# A minibinder interface with a bacterial peptidase A2 domain-containing protein

## The starting design and its pose

The starting design was a 90-residue minibinder that lay against its target, a bacterial peptidase A2 domain-containing protein, mainly through two helices.

Target: MRPLTFPYISLHGKHPLPIIPLELKGPLGWKETMAYVDSGASFSIFSINEAHRLGIDYITGKEFMITVGDGSSIPVYLHRLSAKISRVSFKATIGFSPRLGVGFNLLGRKDVFERFDVTFSDSRRIVIFSPLAK

Starting design: MSEDEYESEEEVFGYKFRVPRQEKYTEEDVEELIEFIKNNTKYLKKLIKELIENGGKGLEEYIKKIKKMILLIGILLVLLIKTIEKYLKQ

Modelled complex:
């Protein structure tokens, strides 16, 4: 399958980042969203506003505490959802947190870096998702 | 959500909601709704268990949460029926 290439984007005039569009599926259907591609994050973490848009009460997920960059712990509620990056659909564990401190959602390693080779080219300001066979 | 984005309008316990339009339905769509129902039912059971174990402390607040969860499960059940019908008719 051919690679999926995404340009970095700038939020609020900041330095361009590997933030990509994707879709998640909930009871209210597929919804478009955006996430920062974060190879340092074990799990994908989305805001609870994203859960509400999908028709999900985030609290019904499995509670898991994570440690964030400042050493504090935040609760994350894990749900197994269908996800789609461009034309590629897959199942992923998605966490929702009321305490997500950054201004963007995070696309982490679990269920993503197993399905794609992810290439960051800062010099070209692009991120490439190469689907793995199978 | 525009009028072209809705398949129908439905009602559960006096609450009206709109069913989103979807071009293709799969068996996986059905399985996903079942999983959402399971997760919400588990949380409902947890709320009831907590209320009983604490001797009814905070009854009013717990009843509000239980009613919300019952409504959400009802919505999910309607979505499940609609999804099954659409999957089989396509």
């Amino acid at each position: 399958m051919r690679p999926l290439t995404f340009p970095y984007i700038s939020l609020h005039g900041k330095h361009p980042l590997p933030i990509i569009p994707l879709e998640l599926k909930g009871p209210l259907g597929w919804k478009e969203t955006m996430a920062y591609v974060d190879s340092g994050a074990s799990f994908s973490i989305f805001s609870i506003n994203e859960a509400h848009r999908l028709g999900i009460d985030y609290i019904t997920g499995k509670e898991f505490m994570i440690t964030v960059g400042d050493g504090s712990s935040i609760p994350v509620y894990l749900h197994r959802l269908s996800a789609k990056i461009s034309r590629v659909s897959f199942k992923a564990t998605i966490g929702f947190s009321p305490r997500l401190g950054v201004g963007f959602n995070l696309l982490g390693r679990k269920d993503v870096f197993e399905r794609f080779d992810v290439t960051f080219s800062d010099s070209r300001r692009i991120v490439i998702f190469s689907p793995l066979a199978k | 959500m525009s009028e072209d984005e809705y398949e129908s309008e439905e009602e559960v316990f006096g609450y009206k909601f709109r069913v989103p339009r979807q071009e293709k339905y799969t068996e996986e769509d059905v399985e996903e709704l079942i999983e959402f129902i399971k997760n919400n039912t588990k949380y409902l059971k947890k709320l009831i268990k907590e209320l009983i174990e604490n001797g009814g402390k905070g009854l009013e607040e717990y009843i509000k949460k239980i009613k919300k969860m019952i409504l959400l499960i009802g919505i999910l059940l309607v979505l499940l029926i609609k999804t099954i019908e659409k999957y089989l008719k396509q």

Every structure and effect described here was computed, with nothing measured in the laboratory.

On binder helix 1, E28, D29 and E32 formed salt bridges with the target's strand lysines K25 and K91, while Y43 rested on the target's helical I59 and T60. Binder L33, F36, L76 and L79 gathered around P27 in a target loop, and P20 lay against neighbouring L28. From binder helix 2, K68 paired with target D57, and M69 touched D57 and T60.

Each trial was made from, and compared with, the reference, meaning the best design up to that point.

## Around the target's lysines and P27 loop

In trial 1, F36->H on helix 1 was predicted to be beneficial. The phenylalanine had packed against target G26, P27, I56 and L81, whereas histidine kept only P27 and I56. Fewer contacts do not explain a gain, though a smaller, more polar ring may have fitted more easily. This variant became the reference.

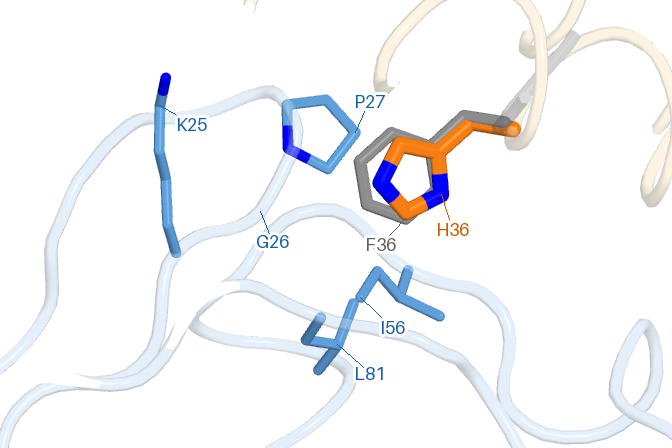
F36->H beside target K25, G26, P27, I56 and L81, with the old side chain gray, the new one orange and target residues blue. Here and below, any dashes link polar atoms that lie close in one sampled model; the text follows the consensus of the predictions, so the two can differ.

Trial 2 combined H36->R with K68->F and was predicted to be strongly deleterious. The variant could not be placed reliably on the target. It had given up both the ring against target P27 and I56 and the charge that paired with D57, and either loss could have mattered.

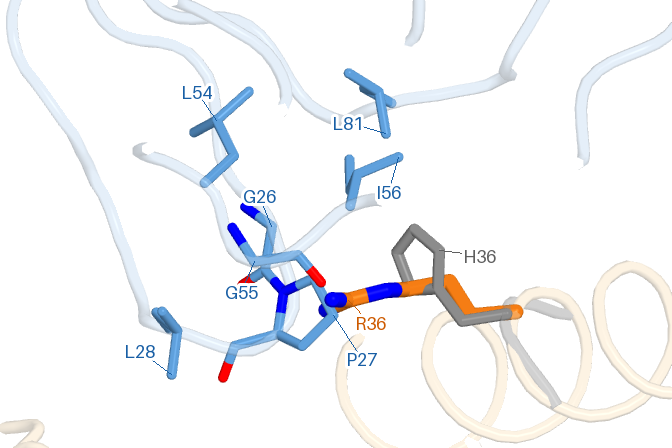
H36->R, overlaid on the earlier design's pose, near target P27, L28, I56 and L81.

E32->S, in trial 3, was predicted to be strongly deleterious. This helix 1 glutamate had bridged target K25 and K91 and hydrogen-bonded to S82. Serine, short and uncharged, could probably replace little of that network, and no dependable pose emerged.

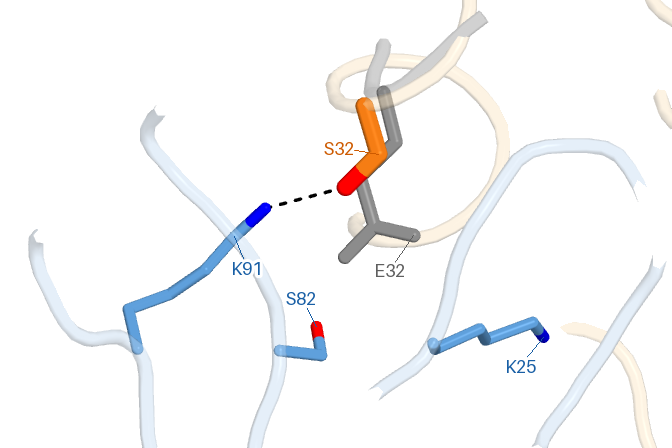
E32->S with target K25, S82 and K91.

Trial 4 introduced Q22->W in a binder loop, with a strongly deleterious predicted effect. The glutamine had only grazed target K25, so lost contacts hardly explained why the binding mode became uncertain. The bulky indole may have crowded that lysine or disturbed the loop.

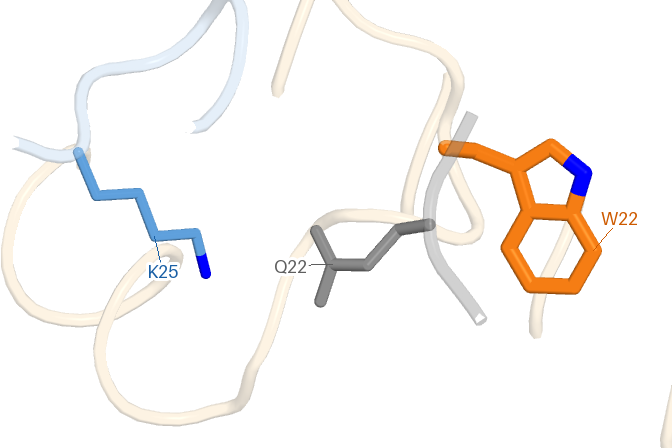
Q22->W, superposed on the earlier design's pose, beside target K25.

For E32->Q in trial 5, the prediction was strongly deleterious, again without a trustworthy pose. Glutamine retains glutamate's length and can form hydrogen bonds, but cannot form salt bridges with target K25 and K91. Together with the serine result, this suggested that the negative charge itself was needed.

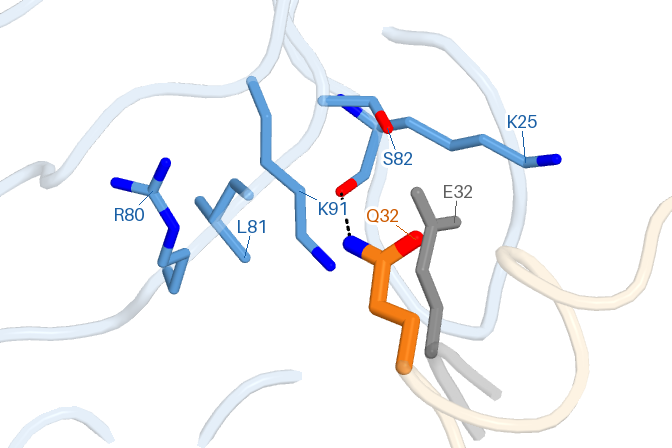
E32->Q among target K25, R80, L81, S82 and K91.

Trial 6, D29->E on helix 1, was predicted to be deleterious. The salt bridge to target K25 persisted, but binder N39, farther along the helix, lost its packing on target T60. The extra methylene may have shifted how the helix sat.

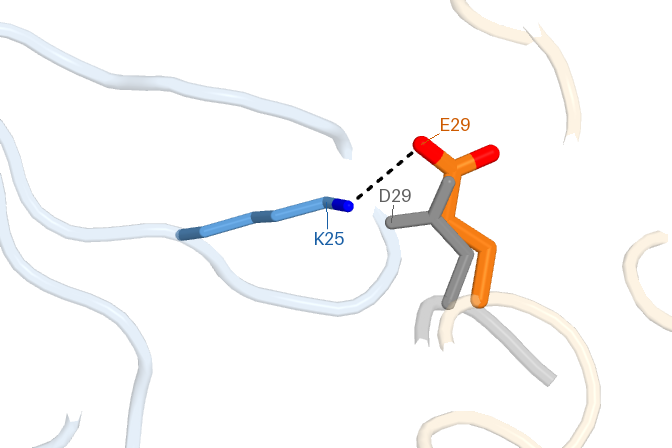
D29->E next to target K25.

## Along the target's I56 to T60 stretch

The L72->M mutation of trial 7, on helix 2, was predicted to be neutral and was not kept. Leucine had brushed target D57, and methionine brushed G55 instead, so neither hydrophobic side chain engaged the target much.

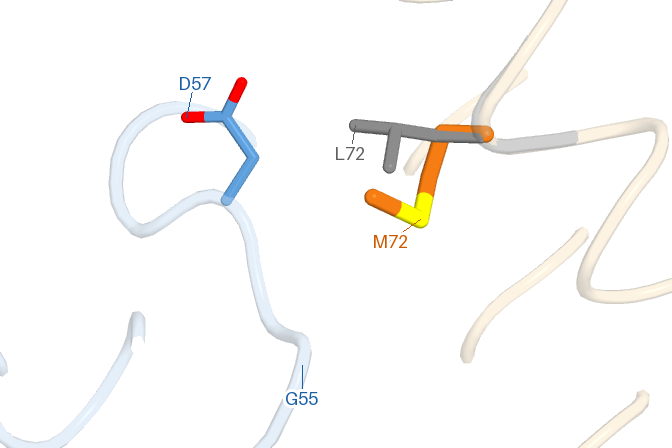
L72->M near target G55 and D57.

In trial 8, H36->Y was predicted to be strongly deleterious. Histidine had lain against target P27 and I56, but the tyrosine variant had no well-defined placement. Since phenylalanine had been accommodated here, the added hydroxyl may have exceeded the available room or been buried without a partner.

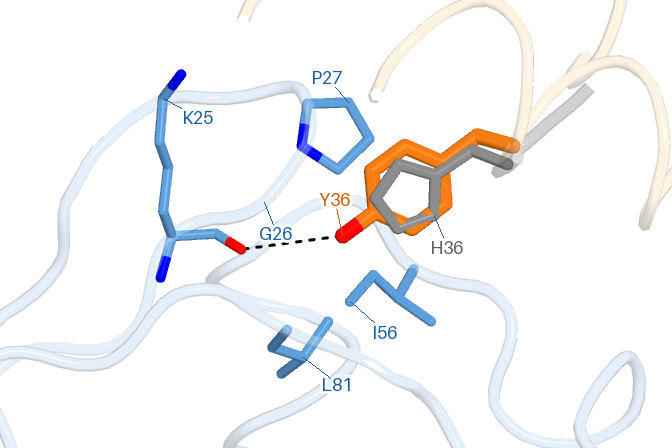
H36->Y with target K25, G26, P27, I56 and L81.

A beneficial effect was predicted for N40->H on helix 1 in trial 9. Asparagine had scarcely reached target T60, whereas histidine packed on I56 and T60 and hydrogen-bonded to the backbone of D57. A ring able to both pack and hydrogen-bond plausibly suited this partly polar surface, although binder N39 lost its contact with T60. The reference now carried H36 and H40.

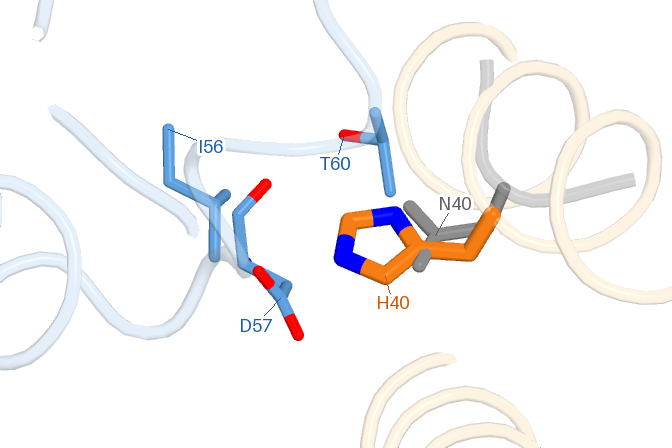
N40->H alongside target I56, D57 and T60.

Trial 10 made T41->I, also on helix 1, and was predicted to be neutral. Neither side chain made lasting contact with the target, consistent with the lack of effect. The reference was unchanged.

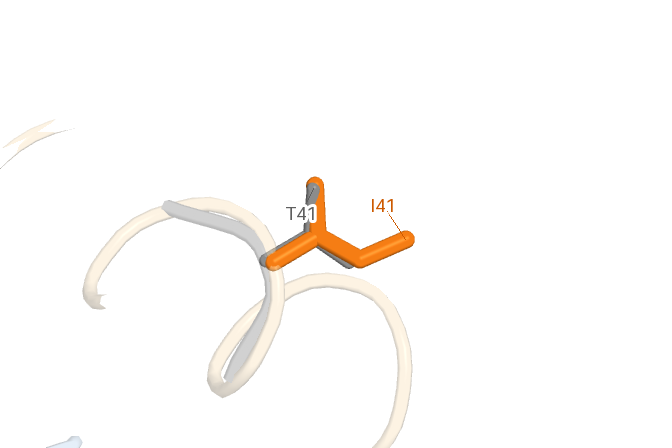
T41->I, with no target residue near enough to be drawn.

The helix 2 pair K68->R and L76->K, in trial 11, was predicted to be strongly deleterious, and the pose became unreliable. Arginine could in principle have preserved the salt bridge to target D57, whereas lysine put a charge where leucine had packed on P27. That made L76->K the likelier cause on chemical grounds, but neither mutation was tested alone.

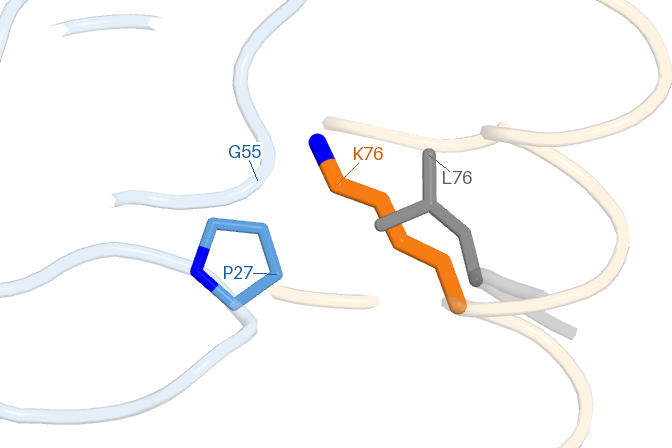
L76->K near target P27 and G55.

## Packing on the target's loops and helix

In trial 12, L79->W on helix 2 was predicted to be strongly deleterious. Leucine had rested on target P27, and with tryptophan no convincing complex was obtained. The indole was probably too large for the space beside this loop.

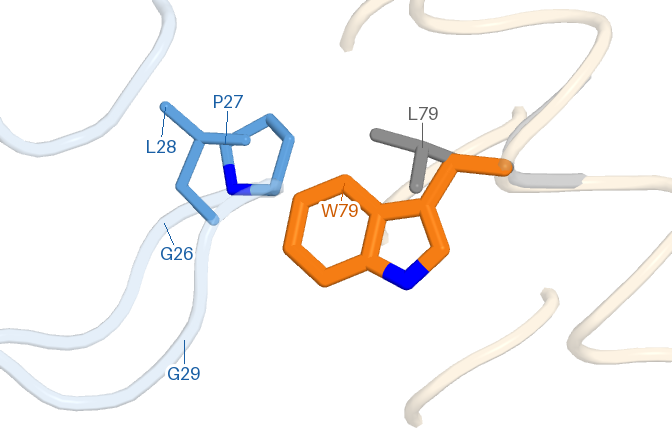
L79->W, placed on the earlier design's pose, by target G26, P27, L28 and G29.

Trial 13 tested Y43->L on helix 1 and gave a strongly deleterious prediction. Tyrosine had covered target I59 and T60, and without it the binder's position was uncertain. Leucine, though hydrophobic, presumably lacked the reach and flat face needed on this helix.

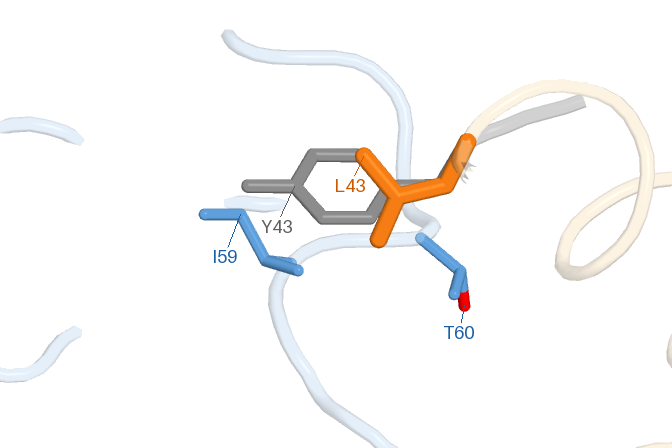
Y43->L opposite target I59 and T60.

L79->Y was predicted to be deleterious in trial 14. Tyrosine retained the packing on target P27 and added L28, so the extra contact brought no advantage. As with tryptophan, though less severely, the ring's bulk may have hindered the fit.

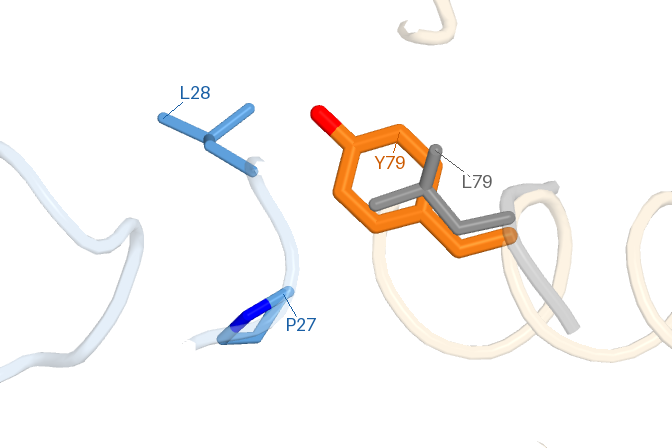
L79->Y against target P27 and L28.

Trial 15 joined T41->I with L72->E and was predicted to be beneficial. Binder I41 still made no steady target contact, while E72 packed on target D57, which leucine had only skimmed, bringing two negative charges close together. Binder N39 regained T60, but H40 lost its packing on I56 and its hydrogen bond to the D57 backbone, and M69 lost D57.

Because T41->I alone had been neutral on the same reference, the gain appeared to depend on L72->E. The contacts did not explain it, as like charges normally repel. Both mutations entered the reference.

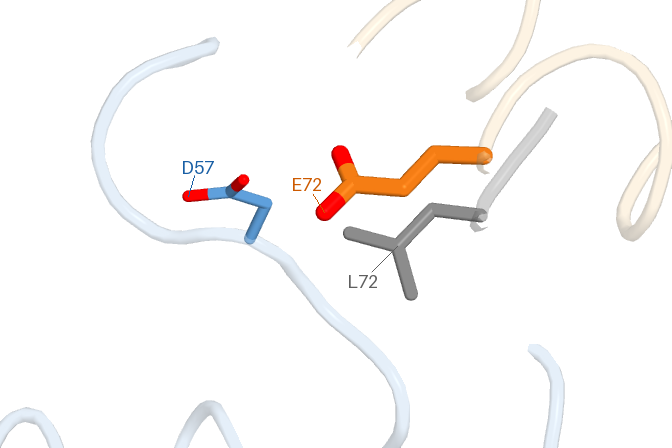
L72->E beside target D57.

Together, R18->V and Y43->V were predicted to be strongly deleterious in trial 16. Position 18, on binder strand 2, had no persistent target contact before or after, while V43 kept target T60 but lost I59. This agreed with the leucine result in pointing to a need for reach at position 43, although an effect of R18->V on the binder's fold could not be excluded.

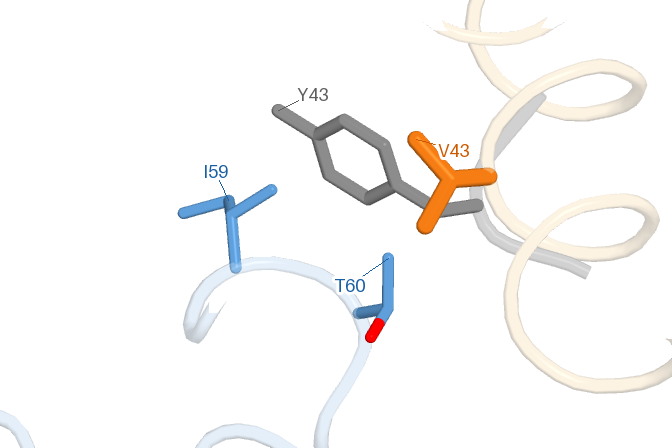
Y43->V with target I59 and T60.

Trial 17 paired P20->D with N39->Q, and the predicted effect was deleterious. On strand 2, aspartate abandoned the proline's packing on target L28, a nonpolar partner ill suited to a charge. On helix 1, glutamine made only glancing contact with target T60 and H79, where asparagine had packed on T60. The two losses could not be separated.

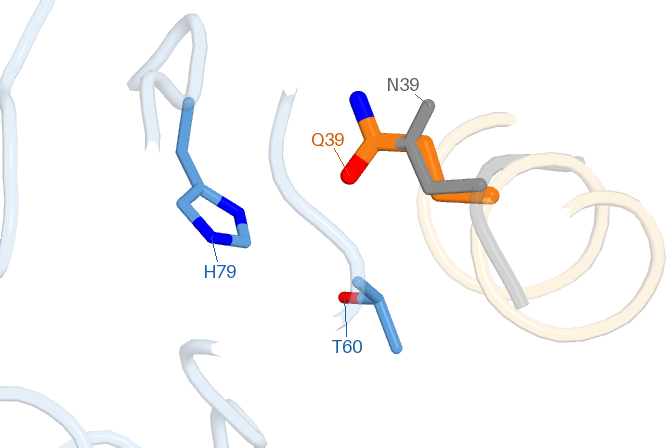
N39->Q near target T60 and H79.

N39->D alone, in trial 18, was predicted to be deleterious. Aspartate still packed on target T60, but binder L79 lost its contact with P27. With the side chain's shape almost unchanged, the new charge may have unsettled the pose.

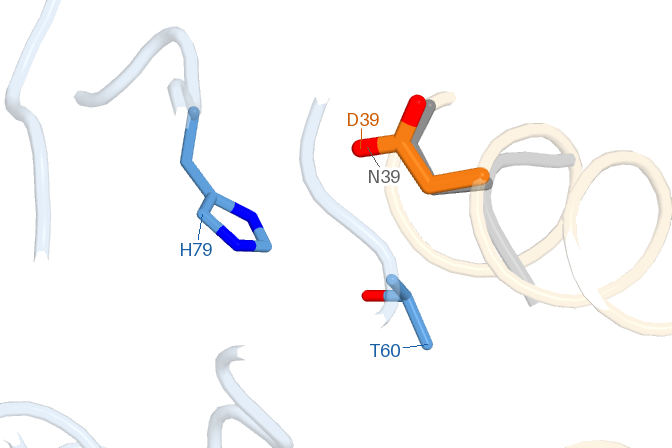
N39->D by target T60 and H79.

In trial 19, L79->I was predicted to be neutral and was not adopted. Isoleucine touched target P27 more lightly than leucine had. Alongside the aromatic variants, this suggested that modest size mattered more here than close packing.

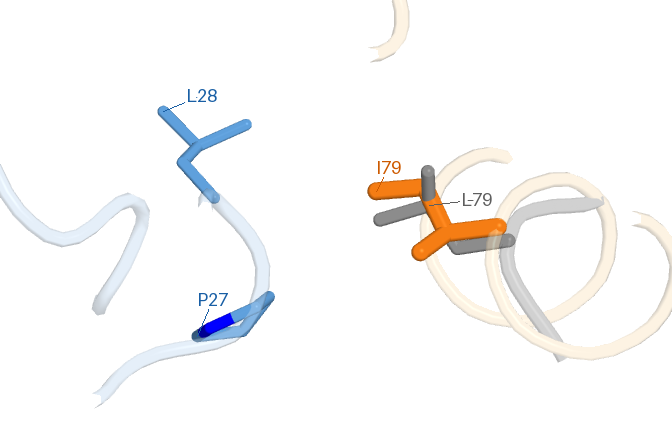
L79->I next to target P27 and L28.

## What the target wants from a binder

The best design was the reference from trial 15, carrying F36->H, N40->H, T41->I and L72->E. It was predicted to be far better than the starting design, with a confidently modelled interface.

Final design: MSEDEYESEEEVFGYKFRVPRQEKYTEEDVEELIEHIKNHIKYLKKLIKELIENGGKGLEEYIKKIKKMILEIGILLVLLIKTIEKYLKQ

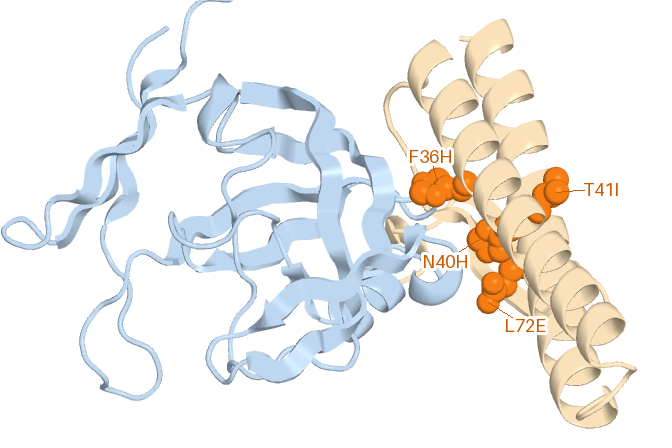
The whole final complex, with the target pale blue, the binder pale orange and side chains differing from the start as orange spheres.

The predictions favored acidic side chains facing target K25 and K91, especially glutamate at binder position 32, with aspartate preferred at 29 and E28 present throughout. Around target P27, they favored histidine at 36 and leucine or isoleucine at 79, alongside the retained L33 and L76. On the target's I59 and T60, they favored a large aromatic residue, tyrosine, at 43, supported by histidine at 40 and neutral asparagine at 39. Near target D57, glutamate at 72 was preferred for unclear reasons. Binder P20, K68 and L76 were changed only in deleterious pairs, so their individual importance remained unresolved.

The predictions argued against removing the charge at 32, adding one at 39, shrinking the side chain at 43, and placing tryptophan at 22, tyrosine at 36 or large aromatic rings at 79.